# Substitutions in a minibinder designed against dynein light chain

Target, dynein light chain: MAAYNKAVIKSVDLSDVMQQDAVDVAKEAVSRNVIERDIATYIKAEFDLKYSHTWHCVAGQNHGNYFTYEARHFIHFMLGHLSLLLFKAG

Starting binder: MKTKMTVAEIQDELEENGVYFVFDIPEEYLYNEEILFDVDLSSIDDEEDRSKIIQQLIGKLVEFIKEVNQ

All structures and outcomes below are computed predictions, and none has been tested experimentally.

## Round 1: Asp24 to Ser, Gln55 to Met, Ile65 to Tyr

Binder Asp24 forms a salt bridge with target Lys44, touches Thr54, hydrogen-bonds to His56 through its backbone and lies near the like-charged Asp48. Binder Gln55 hydrogen-bonds to the target's Gly64 backbone, and binder Ile65 rests on target His56 and Phe87.

The variant ranks far lower, so the starting design remains the parent. No reliable complex is predicted; the lost charge or the bulkier tyrosine could contribute.

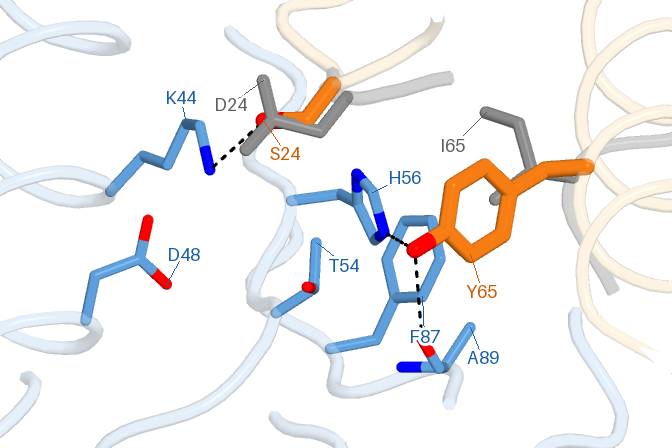
Binder Asp24 to Ser and Ile65 to Tyr (old side chains gray, new orange) near target Lys44, His56 and Phe87 (blue). Each close-up shows one of several predicted models, with close polar atoms joined by dashes; some don't hold up in repeat predictions, and the text doesn't count them.

## Round 2: Phe23 to Ala, Asp24 to Leu

In the binder's loop, Phe23 lies against target His56 and Asp24 pairs with target Lys44.

Predicted affinity falls, and the parent stays. Binder Ala23 still reaches target His56, but Leu24 keeps only target Thr54. Losing the salt bridge and backbone hydrogen bond is a plausible cause.

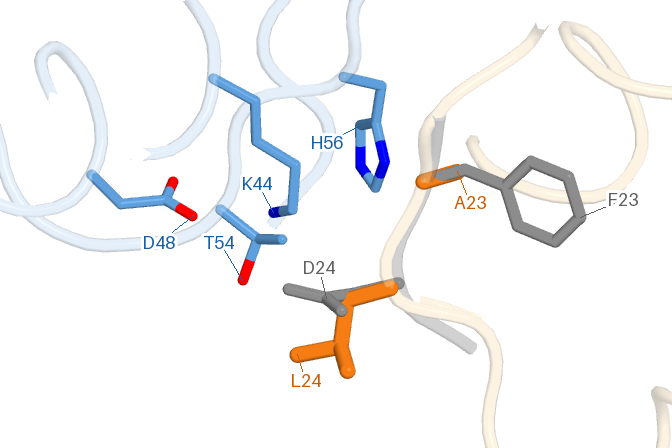
Binder Asp24 to Leu and Phe23 to Ala, with target Lys44, Thr54 and His56.

## Round 3: Ser51 to Asp, Asn69 to Ser

On the binder's second helix, Ser51 hydrogen-bonds to target Asn65. Binder Asn69 touches target Ala89 and Gly90 and hydrogen-bonds to the Ala89 backbone.

The ranking is essentially unchanged, and neither substitution is kept. Binder Ser69 preserves its hydrogen bond, while Asp51 only grazes target His63 and Gly64, suggesting that Ser51's bond matters little.

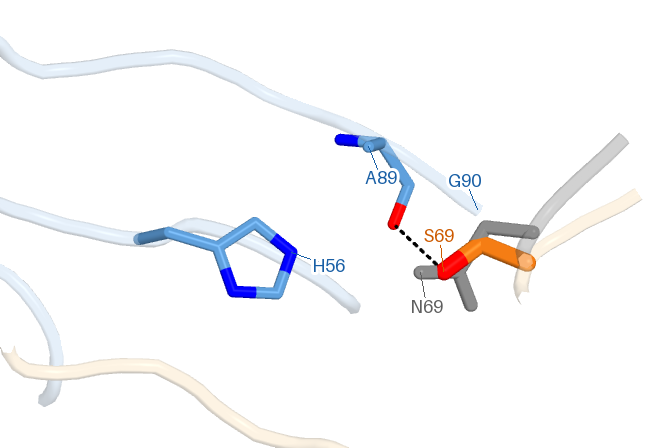
Binder Asn69 to Ser, with target His56, Ala89 and Gly90.

## Round 4: Glu15 to Asp, Asn69 to Tyr

Glu15, on the binder's first helix, forms a salt bridge with target Arg37. Binder Asn69 sits against target Ala89 and Gly90.

This variant comes out ahead in the prediction and becomes the parent. Binder Asp15 keeps the salt bridge, and Tyr69 covers the same target residues without the hydrogen bond. Binder Ile58 and Lys66 gain contact with target Tyr66 and Glu70, respectively. The broad ring may pack better, though neither substitution is tested alone.

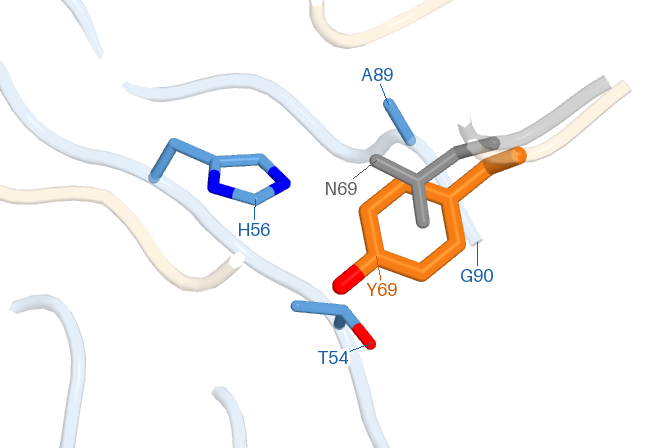
Binder Asn69 to Tyr, with target Thr54, His56, Ala89 and Gly90.

## Round 5: Phe21 to Leu, Phe23 to Ile, Asp24 to Asn

Phe21, on the binder's second strand, contacts target Val58 and Phe87. Binder Phe23 meets target His56, and binder Asp24 pairs with target Lys44.

Predicted affinity falls sharply, leaving the parent in place. Binder Leu21 misses target Phe87, Ile23 hardly reaches His56, and neutral Asn24 cannot form the salt bridge. The aromatic and electrostatic losses may add up.

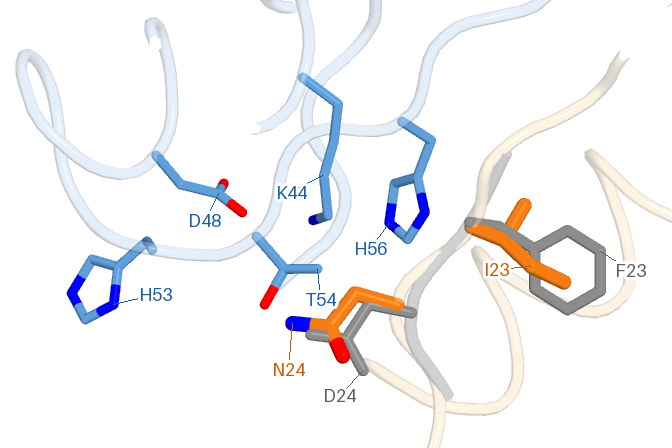
Binder Asp24 to Asn and Phe23 to Ile, with target Lys44, Thr54 and His56.

## Round 6: Asp15 to Thr, Asp24 to Glu

Binder Asp15 and Asp24 form salt bridges with target Arg37 and Lys44, respectively.

The variant ranks about level with the parent, which is retained. Binder Glu24 reproduces the aspartate's contacts, whereas Thr15 only brushes target Arg37. The Arg37 bridge seems dispensable, unless the glutamate offsets its loss.

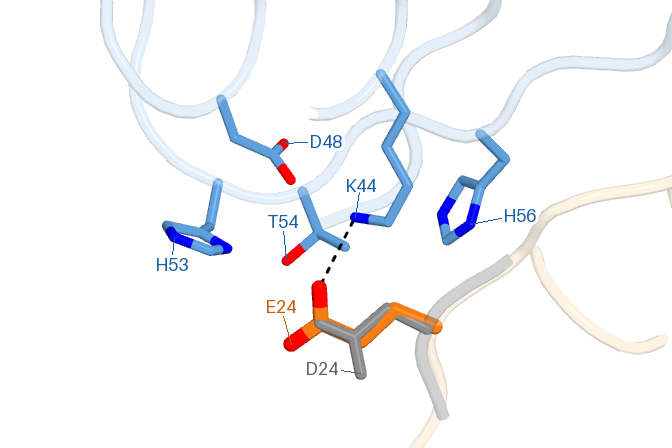
Binder Asp24 to Glu, with target Lys44, Asp48, Thr54 and His56.

## Round 7: Phe21 to Lys, Val22 to Leu, Phe23 to Asn

Binder Phe21 covers target Val58 and Phe87, and binder Phe23 touches target His56. Between them, Val22 faces target Ala40 and Thr41 and pairs backbone to backbone with Cys57.

The variant lands far behind in the prediction and is dropped. No dependable binding mode emerges, perhaps because polar and charged groups replace rings on a largely hydrophobic surface.

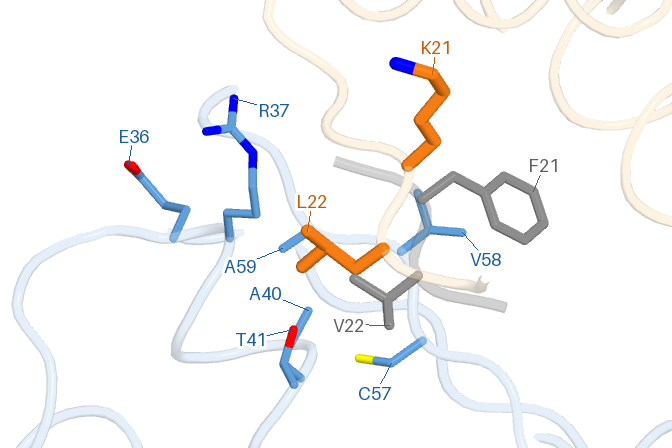
Binder Val22 to Leu and Phe21 to Lys, with target Ala40, Thr41, Cys57 and Val58.

## Round 8: Val22 to Pro, Val62 to Ile, Lys66 to Pro

Binder Val22 pairs with the target's Cys57 backbone. On the binder's second helix, Val62 touches target Phe87 and Lys66 forms a salt bridge with target Glu70.

The parent stays, as the variant ranks much lower and its placement is uncertain. Proline lacks an amide hydrogen, so it could disrupt both the strand pairing and the helix.

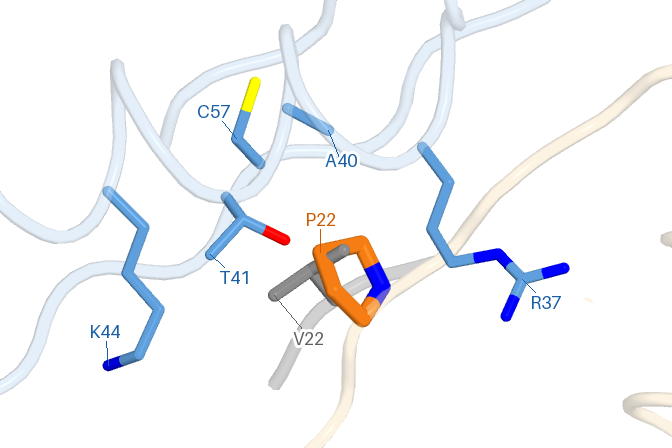
Binder Val22 to Pro, with target Ala40, Thr41 and Cys57.

## Round 9: Asp24 to Gln, Ile65 to Trp, Tyr69 to Leu

Binder Asp24 pairs with target Lys44, binder Ile65 rests on target His56 and Phe87, and binder Tyr69 covers target Ala89 and Gly90.

Predicted affinity drops steeply, and nothing carries forward. The complex cannot be placed reliably. As in round 1, a neutral binder residue 24 accompanies a large aromatic residue 65, so lost charge and crowding are both candidates.

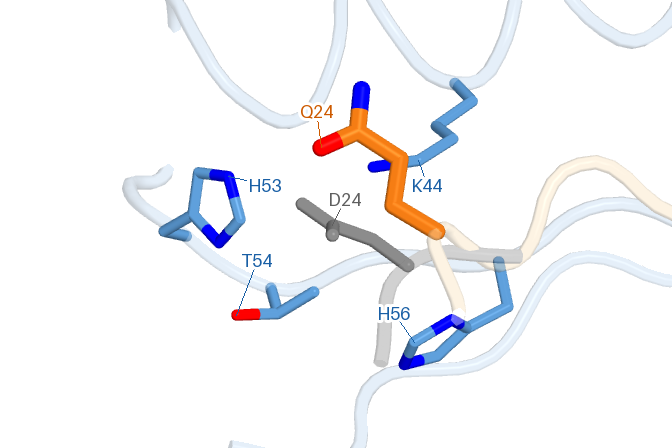
Binder Asp24 to Gln, superimposed on the parent's pose, with target Lys44, Thr54 and His56.

## Round 10: Tyr20 to Gln, Val22 to Met, Asp24 to Glu

Binder Tyr20 lies against target Glu36 and Arg37 and pairs with the Ala59 backbone. Binder Val22 faces target Ala40 and Thr41, and binder Asp24 pairs with target Lys44.

The variant ranks far lower and is discarded. Its backbone bonds and Lys44 salt bridge survive, and binder Met22 also reaches target Arg37, so the contacts explain little. Since Glu24 is tolerated in round 6, the lost ring or longer methionine is more likely responsible.

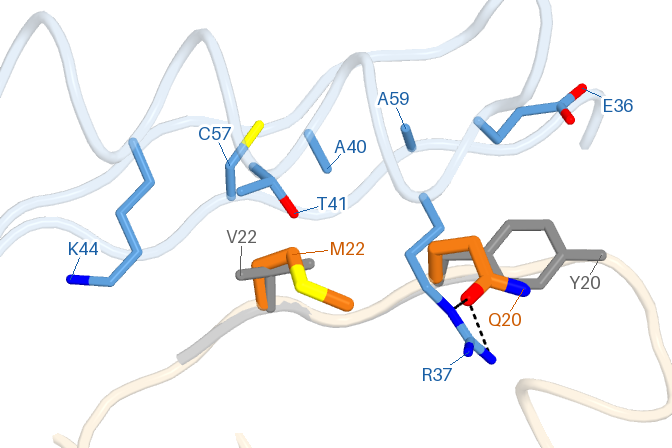
Binder Tyr20 to Gln and Val22 to Met, with target Glu36, Arg37, Ala40 and Thr41.

## Round 11: Val19 to Ile, Tyr20 to Met, Phe23 to Glu

Binder Val19 grazes target Val58 and Ala59, binder Tyr20 lies on target Glu36 and Arg37, and binder Phe23 meets target His56.

The prediction puts the variant far behind, and the parent stands. Binder Ile19 remains peripheral, Met20 keeps the tyrosine's partners, and Glu23 only skims target Lys44 and His56. Binder Asp24 stops packing against target Lys44. The lost rings or the added charge may be the cost.

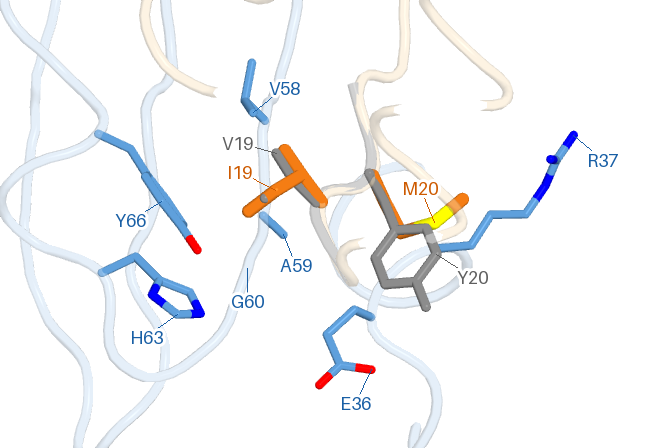
Binder Tyr20 to Met and Val19 to Ile, with target Glu36, Arg37, Val58 and Ala59.

## Round 12: Asp24 to Ala, Tyr69 to Gly

Binder Asp24 engages target Lys44, Thr54 and His56, while binder Tyr69 covers target Ala89 and Gly90.

A large fall in predicted affinity leaves the parent unchanged. Binder Ala24 keeps only its backbone bond to target His56, and Gly69 scarcely reaches Gly90. Both truncations probably remove useful contact, and glycine may also loosen the helix.

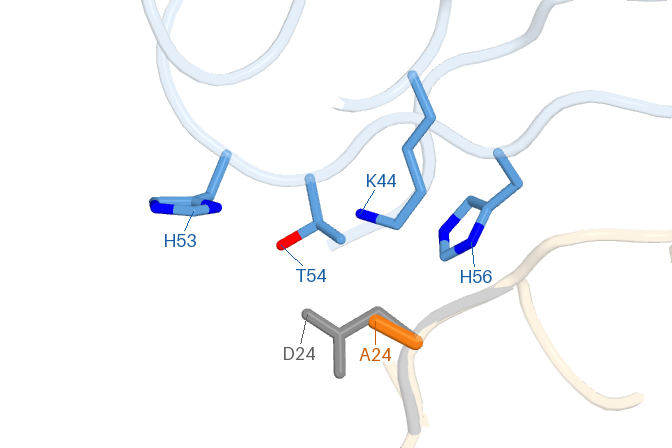
Binder Asp24 to Ala, with target Lys44, Thr54 and His56.

## Round 13: Phe23 to Leu, Asp24 to Glu, Lys66 to Arg

Binder Phe23 touches target His56, while binder Asp24 and Lys66 form salt bridges with target Lys44 and Glu70, respectively.

Predicted affinity rises, and all three substitutions enter the new parent. Binder Leu23 only grazes target His56, and Glu24 keeps the aspartate's contacts. Binder Arg66 leaves target Glu70 to rest on Ala71 and hydrogen-bond to the Arg72 and Lys88 backbones, despite Arg72's like charge. Its guanidinium group, a versatile donor, may explain the gain, but is not tested alone.

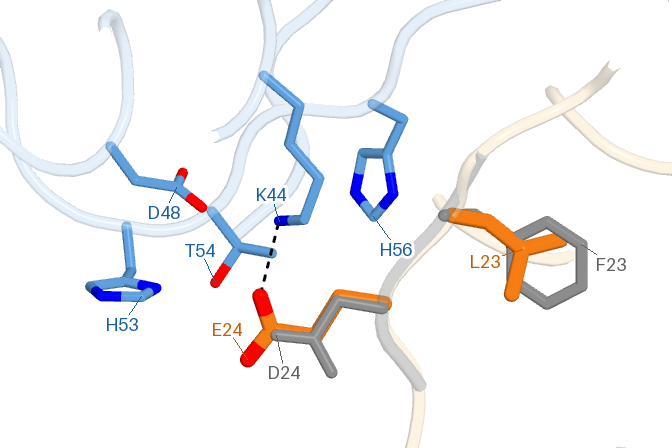
Binder Asp24 to Glu and Phe23 to Leu, with target Lys44, Thr54 and His56.

## Round 14: Phe21 to Met, Val22 to Met, Gln55 to Val

Binder Phe21 contacts target Val58 and Phe87, and binder Val22 faces target Ala40 and Thr41. In this parent, binder Gln55 rests on target Phe67.

The variant ranks lower and is set aside. Binder Val55 keeps its partner and Met22 extends to target Lys44, but Met21 loses target Phe87. The salt bridge to target Arg37 also disappears. As in round 5, the missing aromatic contact may matter.

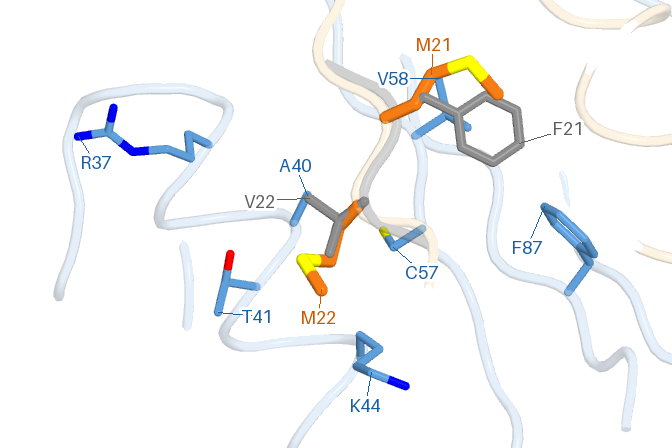
Binder Val22 to Met and Phe21 to Met, with target Ala40, Thr41, Val58 and Phe87.

## Round 15: Val62 to Leu, Arg66 to Val

Binder Val62 touches target Phe87, and binder Arg66 hydrogen-bonds to the target's Arg72 and Lys88 backbones.

The parent comes out far ahead in the prediction and is kept. Binder Leu62 still meets target Phe87, but Val66 merely brushes Glu70. Valine's side chain cannot replace the arginine's hydrogen bonds, a likely cost, although the larger leucine may contribute.

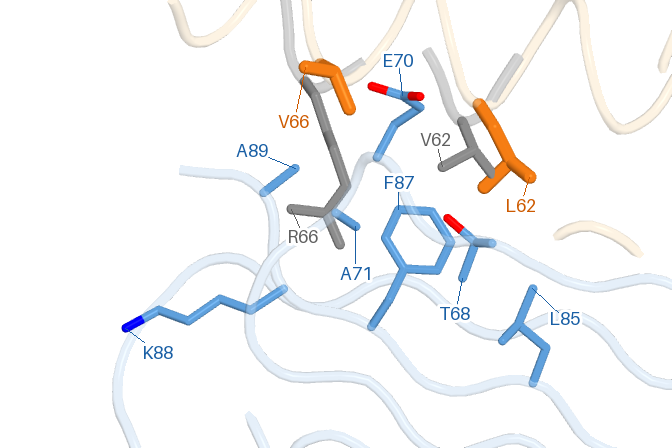
Binder Arg66 to Val and Val62 to Leu, with target Glu70, Ala71, Phe87 and Lys88.

## Round 16: Ser42 to Asp, Gln55 to Asp

Binder Ser42 lies in a loop with no persistent target contact, and binder Gln55 rests on target Phe67.

Predicted affinity declines, so the parent remains. Binder Asp42 stays off the interface, while Asp55 gains hydrogen bonds to the backbone of target Gly64, Asn65 and Tyr66. These contacts do not explain the decline; stripping water from a carboxylate may cost more than they return.

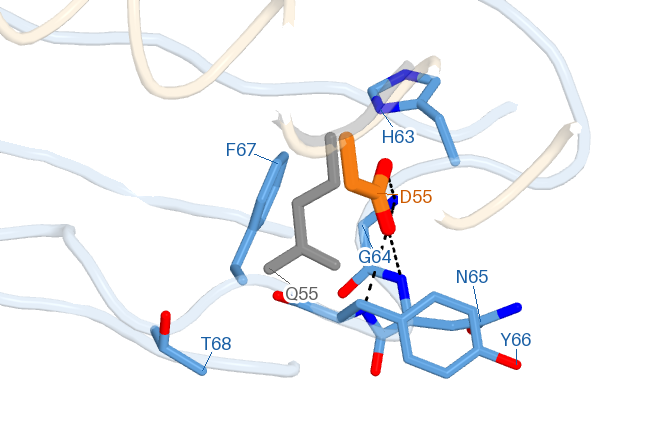
Binder Gln55 to Asp, with target Gly64, Asn65, Tyr66 and Phe67.

## Round 17: Phe21 to Tyr, Val62 to Ile

Binder Phe21 and Val62 both contact target Phe87, and Phe21 also meets target Val58.

Though chemically modest, the pair ranks far lower and is not kept. Binder Ile62 adds target Leu85, but Tyr21 loses target Phe87 and binder Arg66 loses its bond to target Lys88. This hydrophobic patch may have little room for an extra hydroxyl or methyl group.

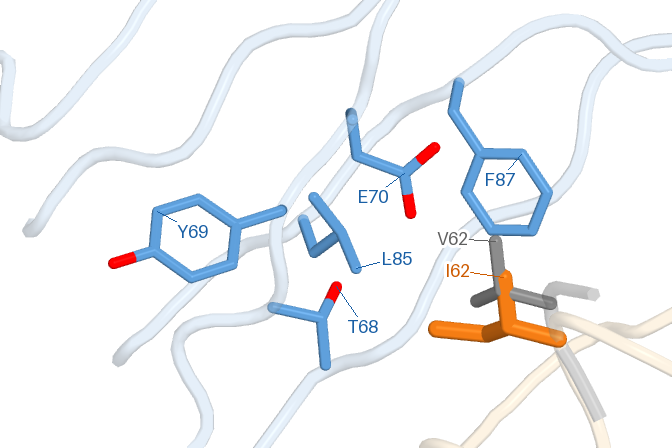
Binder Val62 to Ile, with target Leu85 and Phe87.

## Round 18: Val22 to Gln, Tyr69 to Leu

Binder Val22 faces target Ala40 and Thr41 and pairs with Cys57. In this parent, binder Tyr69 spans target Thr54, Ala89 and Gly90.

The variant trails far behind in the prediction, and the parent holds. Binder Gln22 trades target Ala40 and Thr41 for Lys44 and an added hydrogen bond to Cys57, while Leu69 retains only target Ala89. The Arg37 salt bridge and His56 backbone bond to the target also vanish. Poorer packing at both sites is a plausible cause.

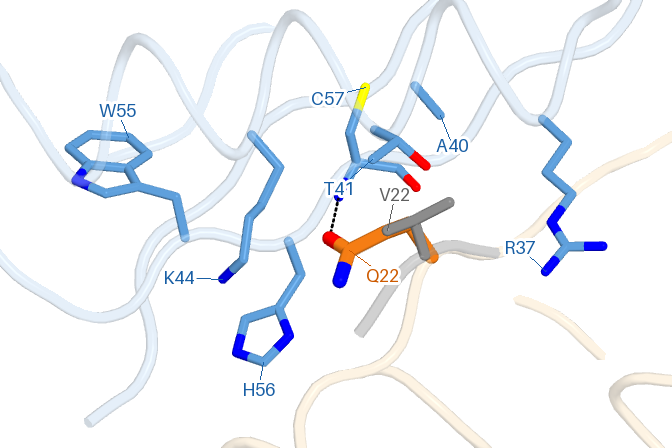
Binder Val22 to Gln, with target Ala40, Thr41, Lys44 and Cys57.

## The final design

The round 13 variant is the best overall, ranking far above the start with a confidently predicted interface. It carries Glu15 to Asp, Phe23 to Leu, Asp24 to Glu, Lys66 to Arg and Asn69 to Tyr.

Final binder: MKTKMTVAEIQDELDENGVYFVLEIPEEYLYNEEILFDVDLSSIDDEEDRSKIIQQLIGKLVEFIREVYQ

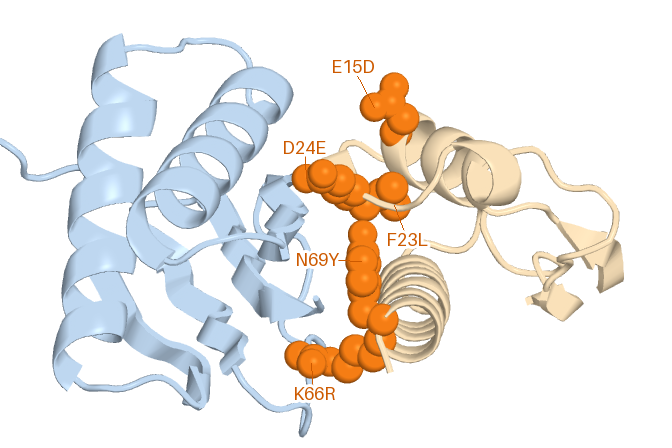
The final complex, with the target pale blue, the binder pale orange and the substituted side chains as orange spheres.

## What the predictions favor

The predictions favor a binder strand paired with the target's Cys57 and Ala59 backbone. It carries Tyr20 against target Glu36 and Arg37, Phe21 on target Val58 and Phe87, and compact Val22 toward target Ala40 and Thr41. Binder position 24 favors Asp or Glu opposite target Lys44. Position 23 accepts Phe or Leu, and the salt bridge from position 15 appears less important.

On the binder's second helix, the predictions favor modest hydrophobic side chains, Val62 and Ile65, against target Phe87. They also favor Arg66 donating hydrogen bonds to the target backbone and Tyr69 covering target Thr54, Ala89 and Gly90.

Lower-ranked binders neutralize position 24, replace Tyr20 or Phe21, enlarge positions 22, 62 or 65, shrink Arg66 or Tyr69, put aspartate at position 55, or introduce proline into the strand and helix. Because every round combines substitutions, these preferences are inferences rather than isolated effects.